The target was an antibiotic biosynthesis monooxygenase from Bacillaceae: MKPITINAIMTAKPGMEDNLFQEMQKMVAPSRAEKGCEEYTLHQSVEQEGVFVFYETWQDEEALKEHVATKHYQNYRRKIESLVEKREVYRLTKV

The starting binder was a nanobody of 121 residues: QVQLQESGGGLVQPGGSLRLSCAASGFTFDVVVSSWVRQAPGEGREWVSFILASNGKTYYADSVKGRFTIARDNVKNTLYLLMDSLKSDDTAVYYCAKTVFLDSGEPKDYWGQGTQVTVSS

The site was mostly helical, running from target Glu61 to Glu81, with Arg87, Val89 and Arg91 on a neighbouring strand. The binder's CDR1 and CDR2 loops lay around target Ala69, while CDR3 covered target Leu64, Lys65 and Val68. Binder Arg45, Glu106 and Asp109 formed salt bridges with target Glu81, Arg87 and Arg78, respectively. Numbering is sequential along each chain and follows no antibody scheme.

All structures and binding effects here were computed, not measured. Each candidate was made from, and compared with, the best design so far, called the incumbent.

## Candidate 1: Glu106Asp

For the Glu106Asp variant, the predicted strength of binding grew. Aspartate, one methylene shorter than glutamate, kept this CDR3 position's salt bridge with target Arg87 and its packing against Val89. Binder Phe101 exchanged target Val68 for Glu61, and binder Val32 drew away from target Lys65. The shorter acid may have held the same charge pair with less flexibility. The edit was carried forward.

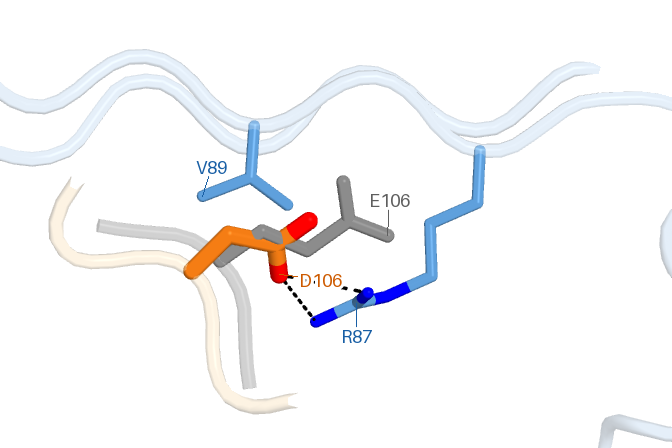
Glu106Asp is shown with the old side chain in gray, the new one in orange, and target Arg87 and Val89 in blue. The close-ups each come from a single predicted structure, whose polar contacts are dashed; the discussion ignores those that don't recur across predictions.

## Candidate 2: Phe101Tyr/Pro107Ser

Predicted binding by the Phe101Tyr/Pro107Ser variant trailed far behind that of the incumbent. In CDR3, Phe101 had rested against target Glu61, Leu64 and Lys65, and Pro107 against target Val68; the variant could not be placed reliably. A hydroxyl added at a packing surface or a loop freed from proline's constraint could each have been responsible.

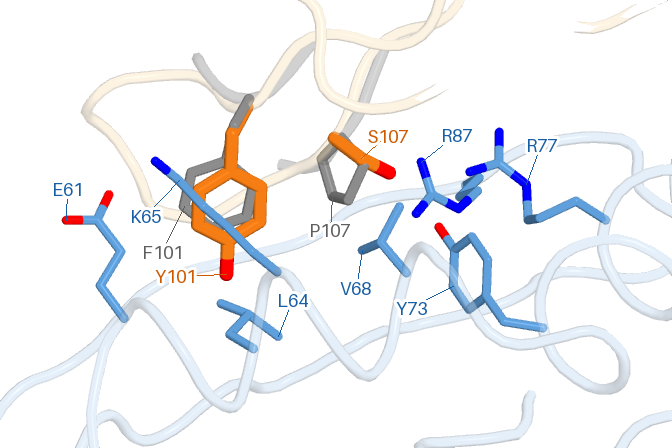
Phe101Tyr/Pro107Ser is laid onto the incumbent's pose, near target Glu61, Leu64, Lys65 and Val68.

## Candidate 3: Ala53Ser

Modeling suggested that, upon Ala53Ser, the binder roughly retained its affinity. Neither side chain at this CDR2 position touched the target consistently, so the hydroxyl probably had no partner there. Binder Val32 regained contact with target Lys65, but the edit was not kept.

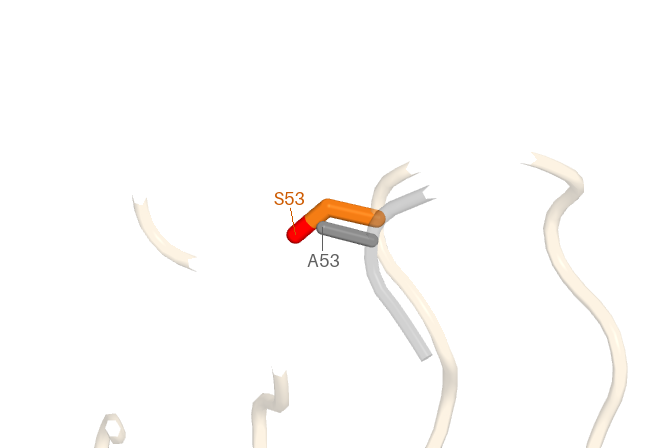
Ala53Ser is shown with no target residue near enough to draw.

## Candidate 4: Ser35Glu/Phe101Ile

Ser35Glu/Phe101Ile greatly weakened predicted affinity. Ser35 in CDR1 had only grazed target Gln74, while binder Phe101 had covered target Glu61, Leu64 and Lys65. No dependable complex emerged. Glutamate may have pushed a charge into a cramped space, or isoleucine's early branch may have fitted poorly; the two were not tried separately.

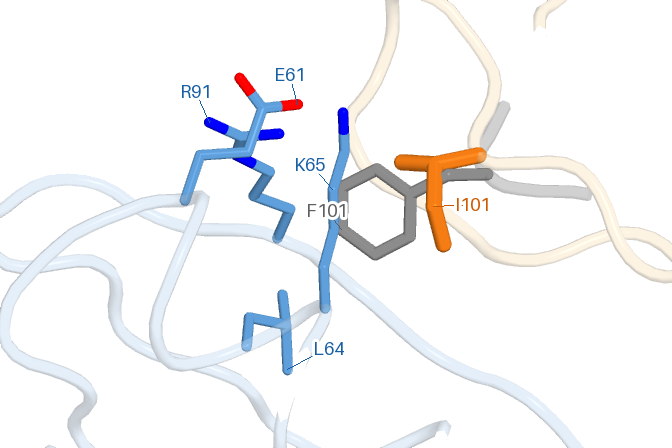
Phe101Ile is overlaid on the incumbent's pose beside target Glu61, Leu64, Lys65 and Arg91.

## Candidate 5: Thr99Phe

Thr99Phe was strongly unfavorable for computed binding. The small CDR3 threonine had lightly touched target Val68 and Gln74, and with phenylalanine the binder's placement became uncertain. Light contact need not mean spare room: the ring was plausibly too large for the gap.

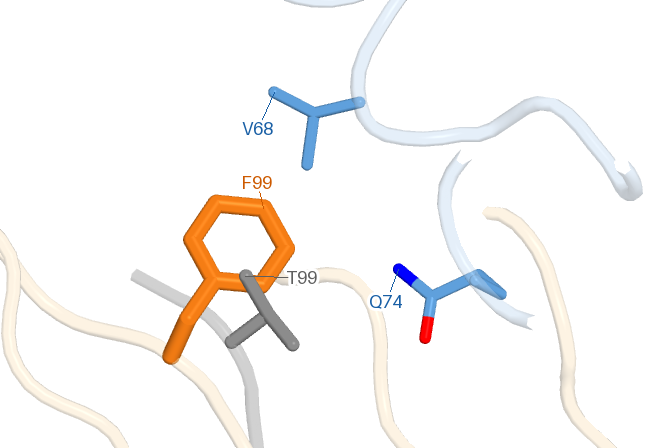
Thr99Phe is laid onto the incumbent's pose next to target Val68 and Gln74.

## Candidate 6: Asp106Trp

The modeling suggested that Asp106Trp, versus the incumbent, greatly loosened binding. The binder's aspartate had paired with target Arg87 and leaned on Val89, whereas the variant had no trustworthy binding mode. Tryptophan cannot form a salt bridge, so lost charge, added bulk or both were likely causes.

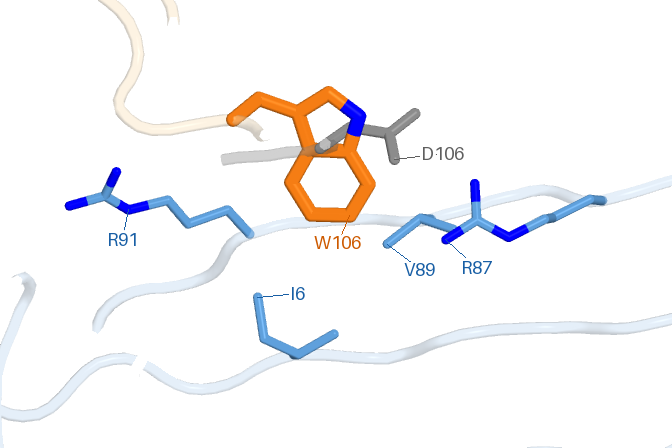
Asp106Trp is shown with target Ile6, Arg87, Val89 and Arg91.

## Candidate 7: Val32Trp

For the Val32Trp variant, the predicted strength of binding shrank sharply. This CDR1 valine had just brushed target Lys65 and Ala69. The variant's position could not be established, perhaps because a bulky indole held the loop away from the helix.

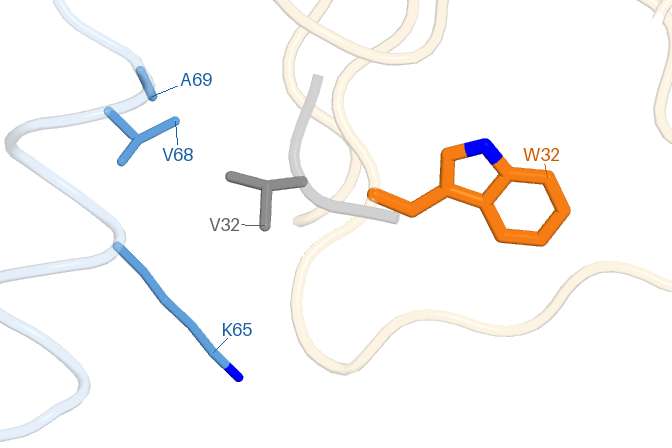
Val32Trp is superimposed on the incumbent's pose by target Lys65, Val68 and Ala69.

## Candidate 8: Leu52Val/Phe101Leu

Predicted binding by the Leu52Val/Phe101Leu variant far surpassed that of the incumbent. Both positions kept their partners: target Ala69 for Val52 in CDR2, and target Glu61, Leu64 and Lys65 for Leu101 in CDR3. Binder Val32 now also packed against target Lys65 and Val68, and binder Phe50 against target Thr70. Smaller hydrophobic side chains may have let their neighbours settle closer, though neither edit could be credited alone. Both were carried forward.

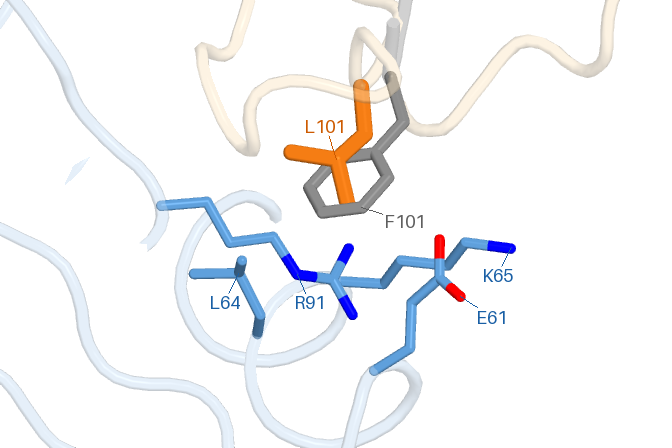
Phe101Leu is shown among target Glu61, Leu64, Lys65 and Arg91.

## Candidate 9: Ser104Asp

Modeling suggested that, upon Ser104Asp, the binder gained affinity. The contacts did not explain this: a backbone-to-backbone hydrogen bond from this CDR3 position to target Arg91 gave way to a glancing touch, and binder Asp103 came near the similarly charged target Glu61. Longer-range attraction between the new acid and target Arg91 was one possibility. The edit joined the incumbent.

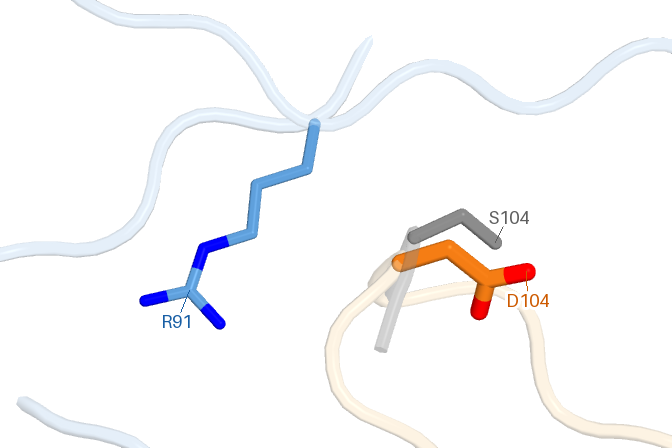
Ser104Asp is shown beside target Arg91.

## Candidate 10: Asp109Trp

Asp109Trp severely weakened predicted affinity. The CDR3 aspartate had formed a salt bridge with target Arg78, and the variant yielded no credible arrangement. A large neutral ring was probably a poor substitute for a compact acid facing arginine.

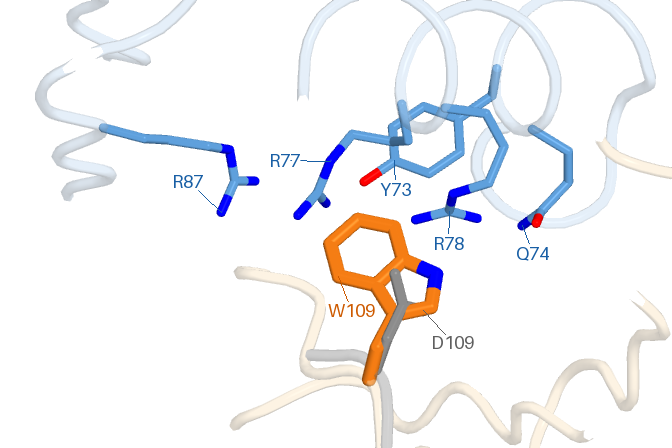
Asp109Trp is laid onto the incumbent's pose near target Gln74, Arg77 and Arg78.

## Candidate 11: Tyr59Met/Leu101Gln

Tyr59Met/Leu101Gln was highly unfavorable for computed binding. Tyr59 in CDR2 had lain against target Lys71, and binder Leu101 against target Leu64 and Lys65; the new contacts could not be read reliably. Lysine's long hydrocarbon stem offers a packing surface, so removing the ring or making position 101 polar could each have hurt.

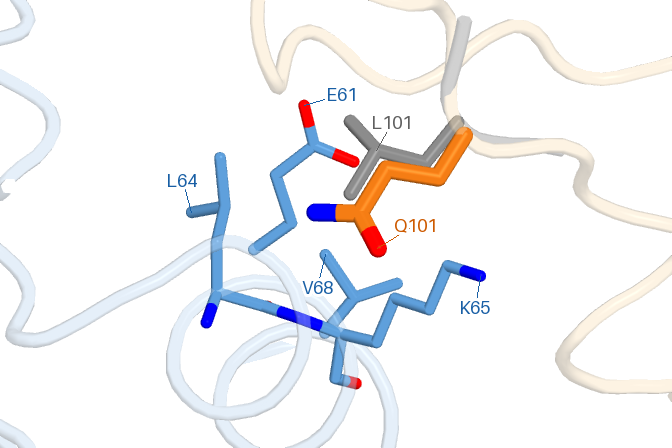
Leu101Gln is overlaid on the incumbent's pose with target Glu61, Leu64, Lys65 and Val68.

## Candidate 12: Phe50Arg

The calculations suggested that Phe50Arg, versus the incumbent, loosened binding by a wide margin. Phe50 in CDR2 had spanned target Ala69, Thr70, Lys71 and Gln74, but with arginine no convincing complex formed. The edit probably sacrificed ring packing while bringing positive charge near target Lys71.

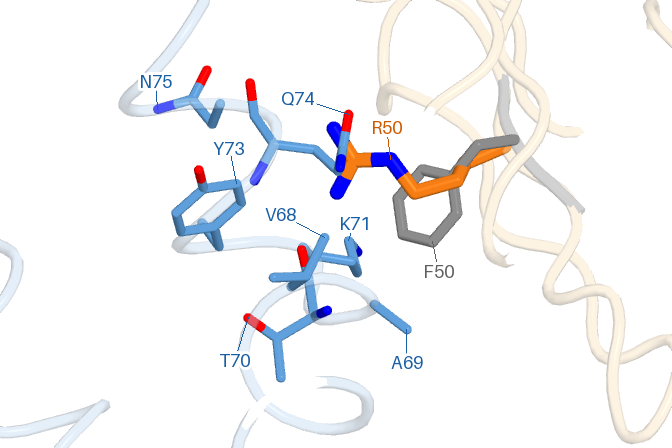
Phe50Arg is laid onto the incumbent's pose, facing target Ala69, Thr70, Lys71 and Gln74.

## Candidate 13: Phe50Leu

For the Phe50Leu variant, the predicted strength of binding shrank. Leucine still reached target Gln74 but no longer Ala69, Thr70 or Lys71. Binder Thr99 traded packing against target Val68 for a hydrogen bond to Gln74, and binder Pro107 lost its backbone hydrogen bond to target Arg77. Leucine cost less than arginine, suggesting that hydrophobic character helped but could not replace the ring's breadth.

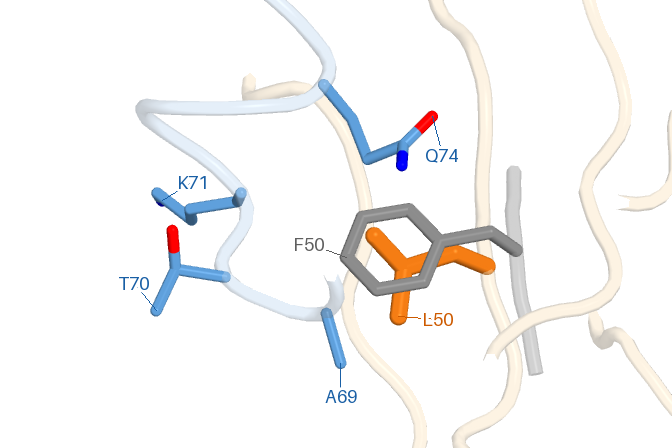
Phe50Leu is shown with target Ala69, Thr70, Lys71 and Gln74.

## Candidate 14: Asp106Arg/Asp109Asn

Predicted binding by the Asp106Arg/Asp109Asn variant fell far short of the incumbent's. These binder aspartates had paired with target Arg87 and Arg78, respectively, and without them the docking was unreliable. Reversing one charge and neutralizing the other probably spoiled the match to this basic surface, although each edit's share was unknown.

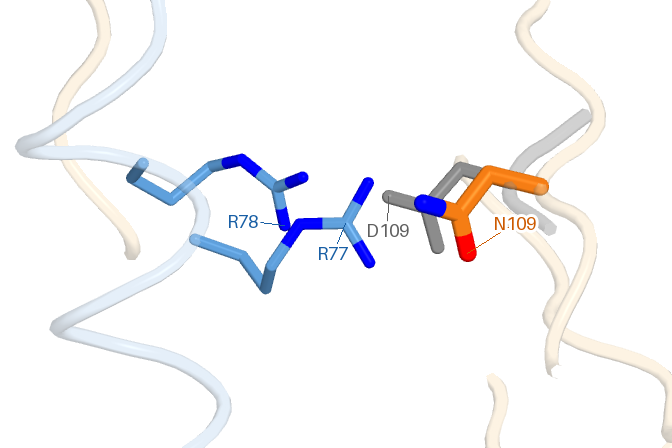
Asp109Asn is superimposed on the incumbent's pose beside target Arg77 and Arg78.

## Candidate 15: Asp106Ser/Pro107Gly

Modeling suggested that, upon Asp106Ser/Pro107Gly, the binder lost affinity. Serine stayed against target Val89 but lacked the salt bridge to Arg87. Glycine gave up proline's packing against target Val68 and Tyr73, keeping the backbone hydrogen bond to Arg77 and adding others to Tyr73 and Arg87. Binder Asp109 gained a salt bridge with target Arg77, and backbone bonding to target Arg91 passed from binder Asp103 to Asp104. The new polar contacts apparently did not repay the lost charge, packing and rigidity.

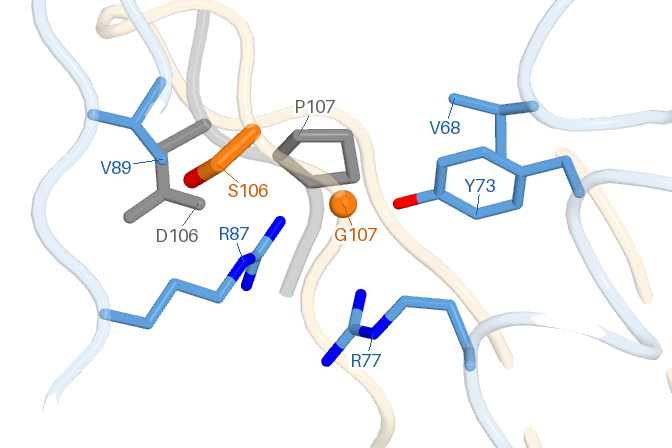
Asp106Ser/Pro107Gly is shown with target Val68, Tyr73, Arg77, Arg87 and Val89.

## Candidate 16: Asp103Trp

Asp103Trp left predicted affinity about as it was. It removed a CDR3 negative charge near target Glu61 and preserved the backbone hydrogen bond to target Arg91. A contact made through the backbone may explain why such different side chains performed alike. The incumbent stayed.

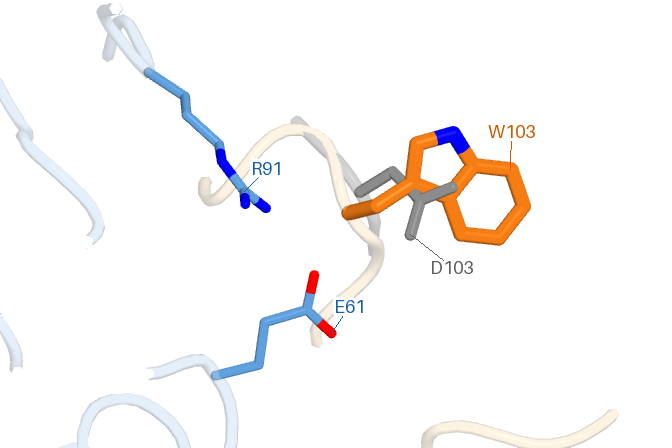
Asp103Trp is shown with target Glu61 and Arg91.

## What the predictions favored

The best design carried Leu52Val/Phe101Leu/Ser104Asp/Glu106Asp and was predicted to bind far better than the start, with a confidently modeled interface: QVQLQESGGGLVQPGGSLRLSCAASGFTFDVVVSSWVRQAPGEGREWVSFIVASNGKTYYADSVKGRFTIARDNVKNTLYLLMDSLKSDDTAVYYCAKTVLLDDGDPKDYWGQGTQVTVSS

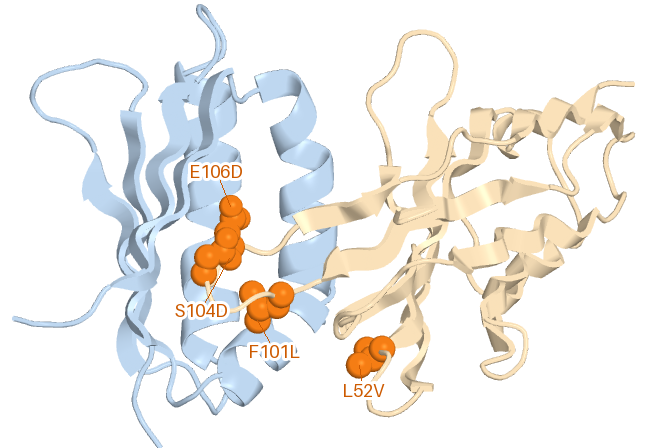
The whole final complex is shown with the target in pale blue, the binder in pale orange, and side chains that differ from the start as orange spheres.

Against the target's helical surface, the predictions favored closely fitted hydrophobic side chains: an aromatic ring at binder position 50 and the smaller Val52 and Leu101, taken as a pair. Toward the target's arginines, they favored short acids in CDR3: Asp106 for Arg87, Asp109 for Arg78 and, for less clear reasons, Asp104 near Arg91.

Binder Tyr59 and Pro107 supplied further packing, though they were changed only alongside other edits. The binder's framework contacts, from Val37, Arg45, Trp47 and Trp111, went untested, while positions 53 and 103 tolerated the replacements tried.

The predictions argued against bulky rings at binder positions 32, 99, 106 and 109, against arginine or leucine at 50, and against giving up the CDR3 salt bridges.